# Designing a nanobody against an Evansella helix-turn-helix protein

Our target was a helix-turn-helix protein from Evansella, possibly a single domain of a larger protein.

Target sequence: MNTKPVLNFSLGKIIRLRRVSKGMKQETLAELADIDVSYISEIETGKRNPTYNVLYHLARALDTYPSEISKEVELDVYDKLEKHS

The starting binder was a nanobody of 124 residues: QVQLQESGGGLVQAGGSLRLSCAASGRPISRLTMGWFRQAPGKEREFVAAISGSTGNTYDADSVKGRFAISRDNAKNTVYLQMNSLKPEDTAVYYCAAEDDSRVYVPPDRWDYWGQGTQVTVSS

Residues are numbered sequentially along each chain, without an antibody numbering scheme. The site lay mostly on the target's helices, where the greasy side chains of Phe9, Leu17, Val20 and Leu75 sat among the basic Lys13, Arg16 and Arg18 and the acidic Glu72 and Asp76. The nanobody met this surface with its CDR2 and CDR3 loops and part of its framework.

Every structure and outcome here was computed by a structural model, so the effects are plausible but have not been measured. In each round, a script made substitutions in the best design so far, which we will call the template.

## Round 1: R103P and P107M

We began in CDR3 with R103P and P107M, and predicted binding stayed about the same. Arg103 had no lasting contact, whereas proline rested against the target's Phe9. Next door, so to speak, Met107 lost the faint touch that Pro107 had made with the target's Thr45. This small exchange of contacts left the starting design as the template.

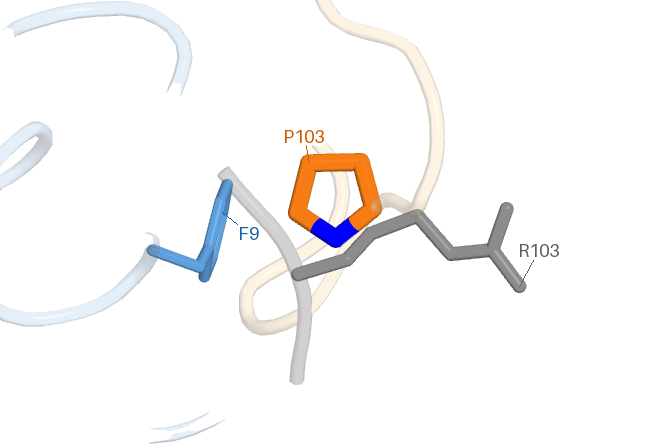
R103P near the target's Phe9, with the old side chain in gray, the new one in orange and target residues in blue. Here and below, any dashes link polar atoms that lie close in one sampled model; the text goes by what most predictions agree on, which may be fewer bonds.

## Round 2: S54R and Y59T

The CDR2 pair S54R and Y59T was predicted to bind far worse, and was dropped. Ser54 had hydrogen-bonded to the target's Asp76. Arginine made a salt bridge there, but also brought positive charge close to the target's Lys13 and Lys80.

Tyr59 had lain against the target's Leu17 and Arg18 while hydrogen-bonding to Glu72, and the shorter threonine reached only Leu17. Either repulsion or lost reach could have done the damage.

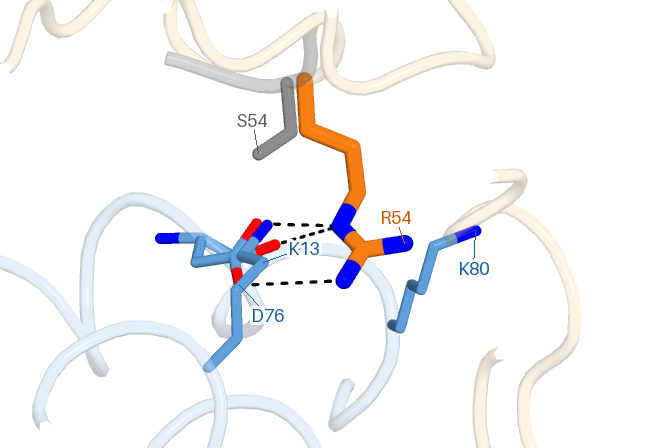
S54R with the target's Lys13, Asp76 and Lys80.

## Round 3: V106P and P108A

With V106P and P108A in CDR3, the prediction hardly moved. Neither original residue had a steady hold on the target. Pro106 settled against the target's Phe9, while Ala108 stayed out of contact. Once again a proline had found that aromatic ring without a net benefit, and we kept the template.

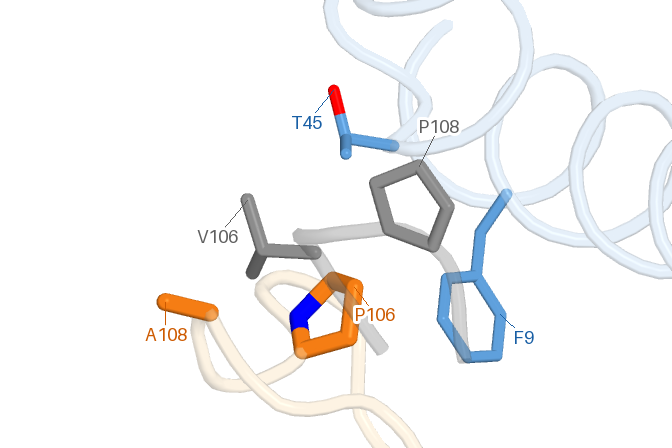
V106P and P108A near the target's Phe9 and Thr45, with the old binder laid onto the new pose.

## Round 4: V104P and P107I

V104P and P107I, also in CDR3, came out level in the prediction and were not adopted. Valine's packing against the target's Phe9 and Thr45 vanished with proline. Ile107 grazed both residues, where Pro107 had grazed only Thr45. Apparently this stretch of loop could give up some packing at little cost.

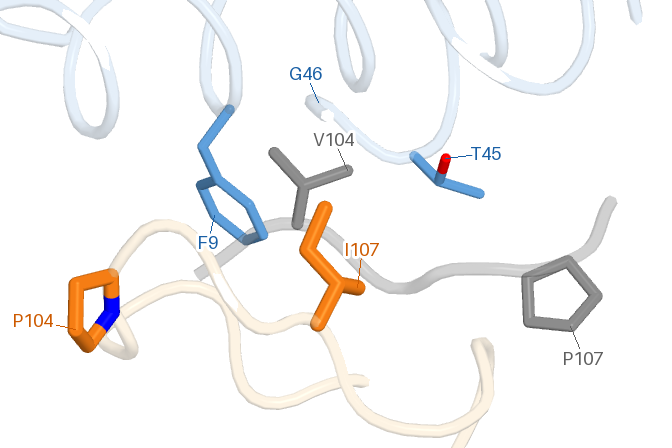
V104P and P107I near the target's Phe9, Thr45 and Gly46, with the old binder overlaid on the new pose.

## Round 5: R31S and N57R

Combining R31S in CDR1 with N57R in CDR2 gave a design predicted to bind better, and it became the template. Position 31 had no steady contact before or after. Asn57 had only brushed the target's Glu72, but the longer, positive arginine lay against it and formed a salt bridge, despite the target's Arg18 nearby. The binder's Val104 also gained contact with the target's Lys80. The salt bridge was the likeliest explanation, although the substitutions were not tested separately.

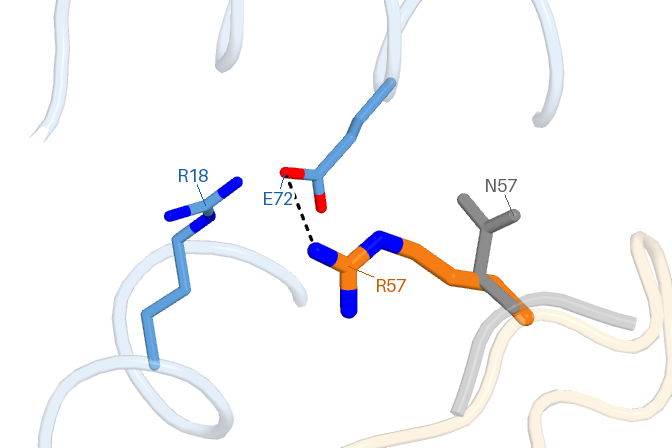
N57R with the target's Arg18 and Glu72.

## Round 6: S52G and Y59T

S52G and Y59T, both in CDR2, fell far behind in the prediction and were discarded. Glycine gave up serine's light touch on the target's Lys13 and Asp76, and Thr59 again kept Leu17 while losing Arg18 and Glu72. The binder's Ser54 switched from the target's Asp76 to Asp79, and its Thr55 let go of Leu75 and Asp76. Two large setbacks now shared Y59T, which cast suspicion on losing the tyrosine.

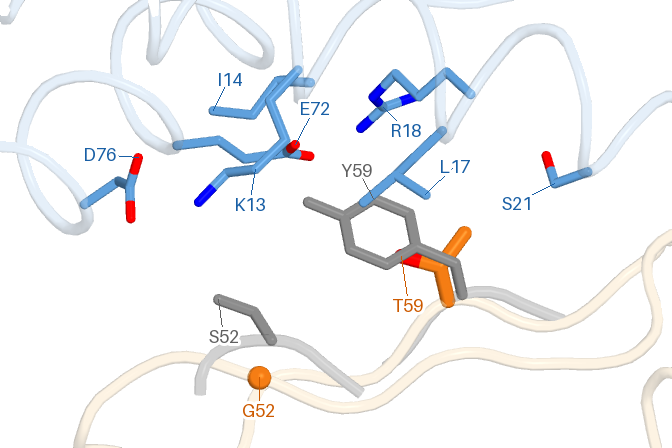
Y59T and S52G among target residues including Lys13, Leu17, Arg18, Glu72 and Asp76.

## Round 7: T55Y and D101Y

Next came T55Y in CDR2 and D101Y in CDR3, a variant expected to be a weaker binder. Tyr55 kept threonine's contact with the target's Leu75 but not with Asp76. Asp101 had formed a salt bridge with the target's Lys13, and a neutral tyrosine could only lean against that lysine.

The binder also lost Ser54's hydrogen bond and Val104's packing on the target's Val6 and Lys80. These losses seemingly outweighed any relief from removing an acid near the target's Asp76, so the template stood.

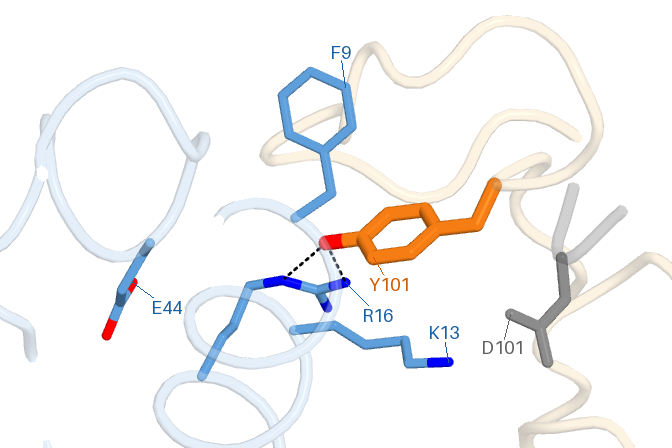
D101Y with the target's Phe9, Lys13, Arg16 and Glu44.

## Round 8: T33A and Y105W

For T33A in CDR1 and Y105W in CDR3, predicted binding was far worse, and the model could not place the binder with confidence. Thr33 had lightly touched the target's Lys13 and Leu17, while Tyr105 had skimmed its N-terminal end, including Val6 and Phe9. Such faint contacts did not explain so large a loss, and neither substitution was kept.

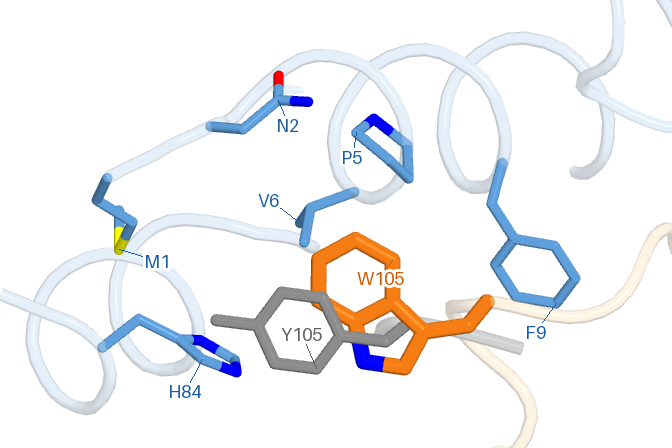
Y105W near target residues including Met1, Asn2, Val6 and Phe9.

## Round 9: Y59P and R110K

Y59P in CDR2, with R110K in CDR3, was expected to be a far weaker binder and was set aside. No reliable pose emerged. R110K preserved the charge of a residue that had only grazed the target's Thr45. Y59P looked more disruptive, since proline lacks the reach to hydrogen-bond with the target's Glu72 and also constrains the backbone.

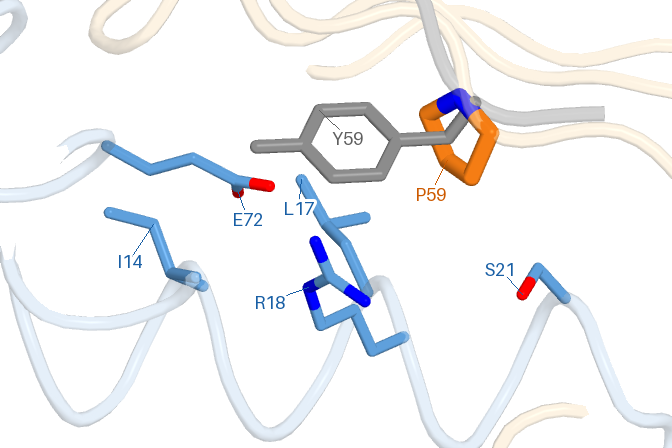
Y59P with the target's Ile14, Leu17, Arg18, Ser21 and Glu72.

## Round 10: Y59D and W111Y

The prediction put Y59D and W111Y far behind the template, which stayed in place. Again the binder had no dependable pose. Aspartate replaced the ring that had covered the target's Leu17 with a short acid, probably a poor neighbour for Glu72. In CDR3, Trp111 had been in slight contact with the target's Arg16 and Leu17, so shrinking it may have contributed.

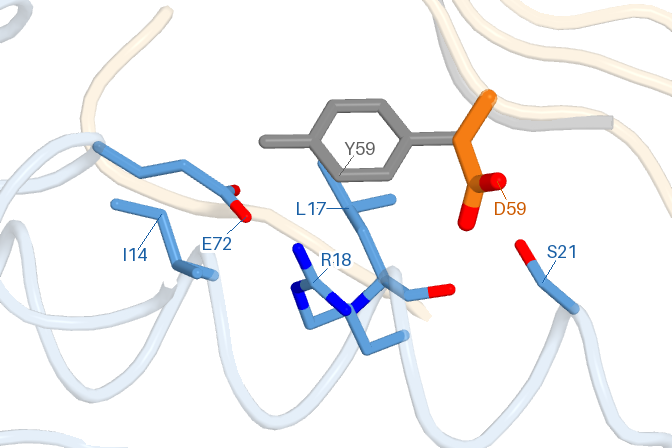
Y59D near the target's Leu17, Arg18 and Glu72, with the variant laid onto the earlier design's pose.

## Round 11: T33H and R57N

T33H in CDR1 and R57N in CDR2 were predicted to bind far worse, with no trustworthy pose, and were left behind. Restoring asparagine removed the charge that had paired with the target's Glu72. Yet the starting design had docked with Asn57, so that loss alone seemed insufficient. Histidine may have fitted poorly where Thr33 approached the target's Lys13 and Leu17.

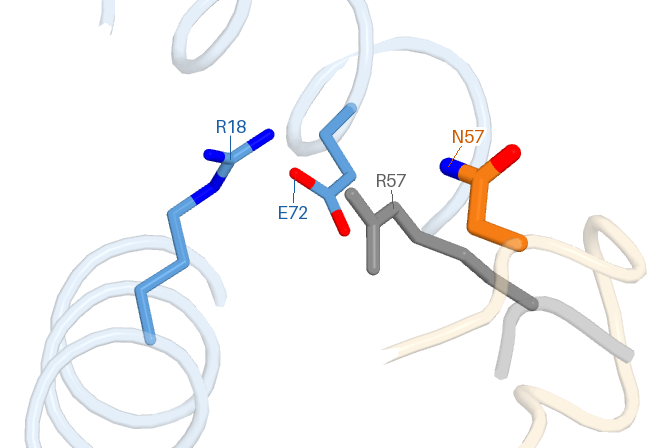
R57N with the target's Arg18 and Glu72.

## Round 12: R103Q and V106A

Back in CDR3, R103Q and V106A came out ahead in the prediction, and both entered the template. Gln103 just reached the target's Lys80, where arginine had made no steady contact. Ala106 brushed the target's Phe9, as valine had. These contacts did not account for the gain. Less positive charge or less bulk in the loop might have helped, but that was conjecture.

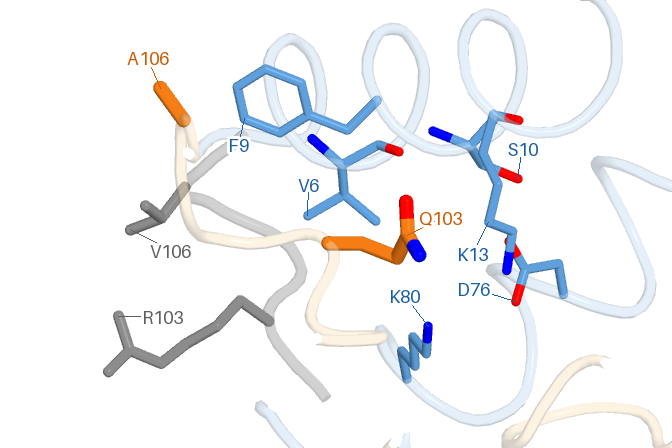
R103Q and V106A near the target's Phe9, Lys13 and Lys80, with the old binder laid onto the new pose.

## Round 13: Y59E and A106E

Two glutamates, Y59E in CDR2 and A106E in CDR3, made predicted binding far worse and were rejected. Glu59 still lay against the target's Leu17 and Arg18 and even hydrogen-bonded to Ser21. At the target's Glu72, however, a hydrogen bond gave way to neighbouring negative charges.

Glu106 lost alanine's touch on the target's Phe9. The pose shifted too, and the binder lost Asp101's salt bridge to the target's Lys80 and Val104's contact with His84.

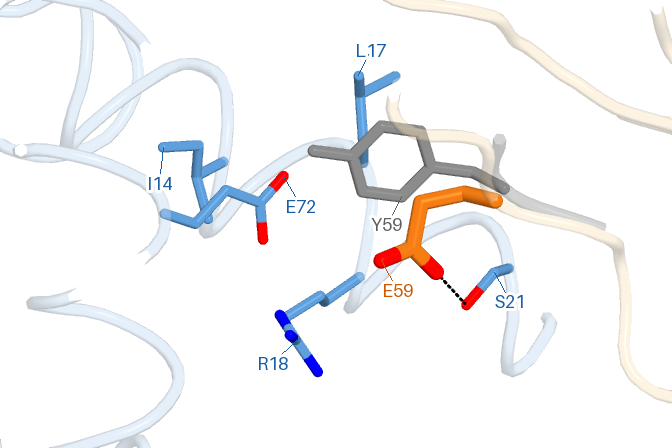
Y59E with the target's Ile14, Leu17, Arg18, Ser21 and Glu72.

## Round 14: S102T and Q103R

S102T and Q103R in CDR3 made no real difference to predicted binding, so the template was retained. Position 102 stayed clear of the target, and restoring Arg103 removed only a slight touch on the target's Lys80. This suggested that Ala106 had mattered more than Gln103 in round 12, though the accompanying threonine left some doubt.

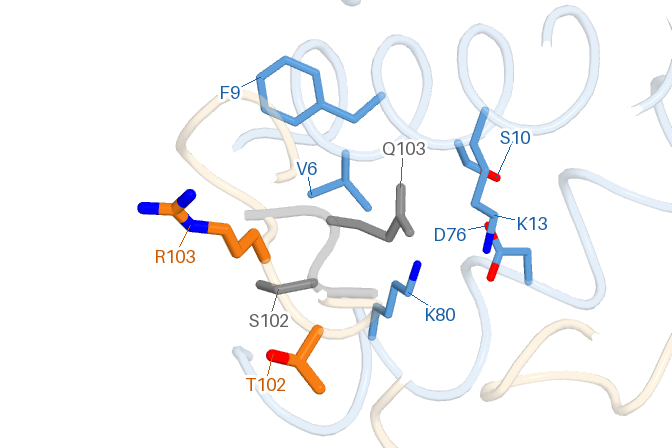
Q103R and S102T near target residues including Phe9, Lys13, Asp76 and Lys80.

## Round 15: Y59I and A106D

With Y59I in CDR2 and A106D in CDR3, the design was expected to be a much weaker binder and went no further. Isoleucine covered the target's Leu17, Arg18 and Ser21, but had no hydroxyl to offer Glu72. The binder's Arg57 also lost its packing against that glutamate.

Asp106 left the target's Phe9, and the links to Lys80 and His84 disappeared as in round 13, despite some new packing elsewhere. Hydrophobic contact alone appeared insufficient at position 59, although an acid at 106 could have shared the blame in both rounds.

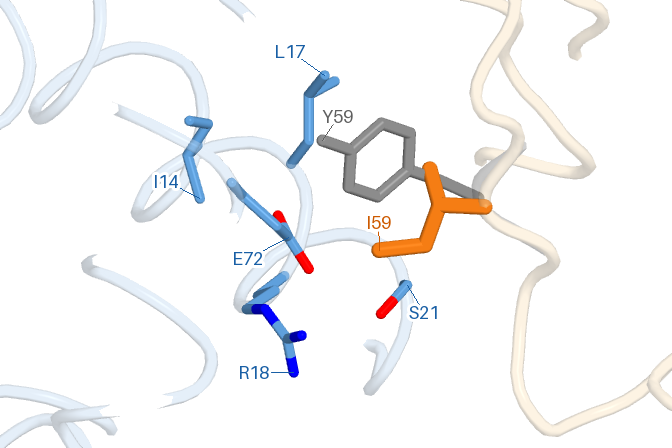
Y59I with the target's Ile14, Leu17, Arg18, Ser21 and Glu72.

## Round 16: Q103W and W111E

The CDR3 substitutions Q103W and W111E were predicted to bind worse and were not carried forward. Trp103 traded a faint touch on the target's Lys80 for packing against Val6 and Phe9, while Glu111 lost tryptophan's light contact with Arg16 and Leu17.

The binder's Glu44 gained a salt bridge to the target's Lys25, but its Arg110 came off Arg16, and its Tyr59 lost both Arg18 and the hydrogen bond to Glu72. Even with tyrosine present, losing that bond accompanied a setback.

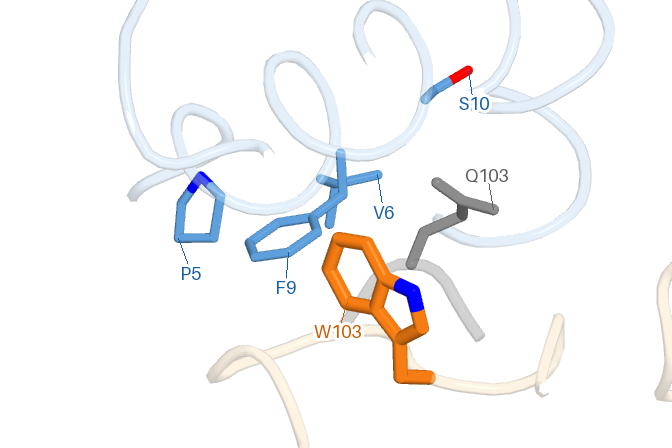
Q103W near the target's Pro5, Val6, Phe9 and Ser10, with the old binder overlaid on the new pose.

## Round 17: E99I and R110G

E99I and R110G in CDR3 yielded a design expected to be a stronger binder, and it took over as the template. Ile99 gave up glutamate's salt bridge with the target's Arg16 and instead packed against Phe9 and Lys13. Arg110 had pressed against that same Arg16, positive beside positive, whereas glycine only grazed it.

The pose shifted. The binder's Thr33 now hydrogen-bonded to the target's Lys13, its Glu44 paired with Lys25, and its Phe47 reached Leu17. In exchange, Thr55, Tyr59 and Asp62 lost contacts with the target's Asp76, Arg18 and Lys22, respectively. New packing and relieved repulsion could both have helped.

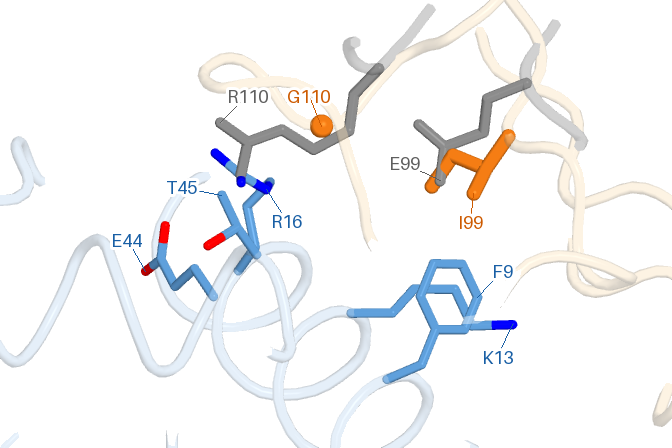
R110G and E99I with the target's Phe9, Lys13, Arg16, Glu44 and Thr45.

## Round 18: S52Q and S102G

After S52Q in CDR2 and S102G in CDR3, predicted binding was essentially unchanged. Ser52 had brushed the target's Asp76, and glutamine added only glancing contacts with Lys13 and Ile14. Position 102 remained out of contact. The binder's Thr33 and Ser54 gained some packing while Val104 lost the target's Val6, and the template stayed as it was.

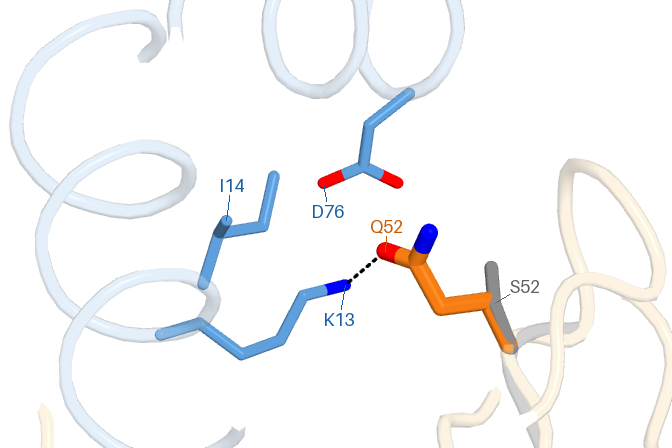
S52Q with the target's Lys13, Ile14 and Asp76.

## Round 19: S52M and D101W

S52M in CDR2 and D101W in CDR3 landed far behind in the prediction, without a credible pose, and were dropped. Asp101 had made a salt bridge to the target's Lys13 and a backbone hydrogen bond to Lys80, and the bulky, neutral tryptophan could not supply its charge. Methionine replaced a serine that only skimmed the target's Asp76. Since position 52 had tolerated glutamine, the lost aspartate seemed the likelier cause, echoing round 7.

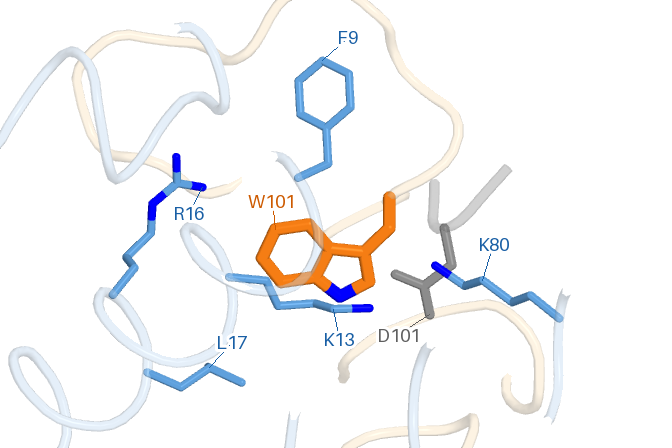
D101W with the target's Phe9, Lys13, Arg16, Leu17 and Lys80.

## What this target wants from a binder

The best design was the template from round 17, carrying R31S, N57R, E99I, R103Q, V106A and R110G. It was predicted to bind far better than the starting nanobody, with a confidently modelled interface.

Final sequence: QVQLQESGGGLVQAGGSLRLSCAASGRPISSLTMGWFRQAPGKEREFVAAISGSTGRTYDADSVKGRFAISRDNAKNTVYLQMNSLKPEDTAVYYCAAIDDSQVYAPPDGWDYWGQGTQVTVSS

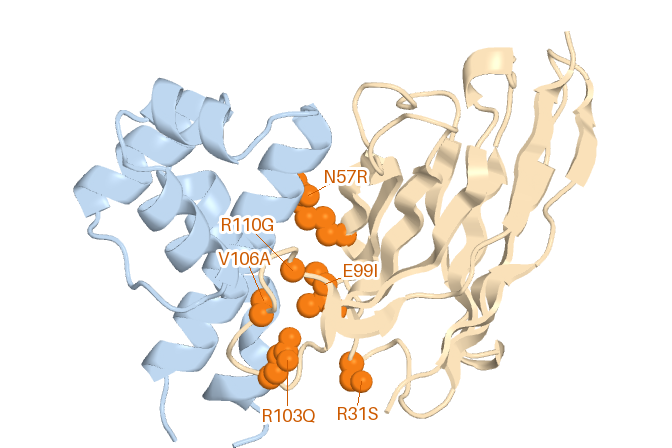
The whole final complex, with the target in pale blue, the binder in pale orange and side chains that differ from the start as orange spheres.

Because substitutions came in pairs, lessons about single positions remained inferences. The most consistent preference in the predictions was for the binder's Tyr59, whose ring covered the target's Leu17 while its hydroxyl reached Glu72. Every variant that replaced it fell far behind. The predictions also favored a long, positive side chain at binder position 57 for that same glutamate, and an aspartate at 101 with a small, polar threonine at 33 for the target's Lys13.

Around those residues, the favored design matched the target's greasy patches with Ile99 on Phe9, Val104 on Pro5 and Val6, Thr55 on Leu75, and Phe47 and Trp111 on Leu17. Its Ser54 hydrogen-bonded to the target's Asp76, and its framework reached Ser21 and Lys25. Small residues suited binder positions 106 and 110, where the CDR3 backbone hydrogen-bonded to the target's Thr45 through Ala106 and to Arg16 through Pro108 and Asp109.

The predictions argued against replacing Tyr59 or Thr33, and against aromatic rings at binder position 101 or acids at 106 and 111. They also favored keeping the binder's positive charge away from the target's Lys13, Arg16 and Lys80, and directing it toward Glu72.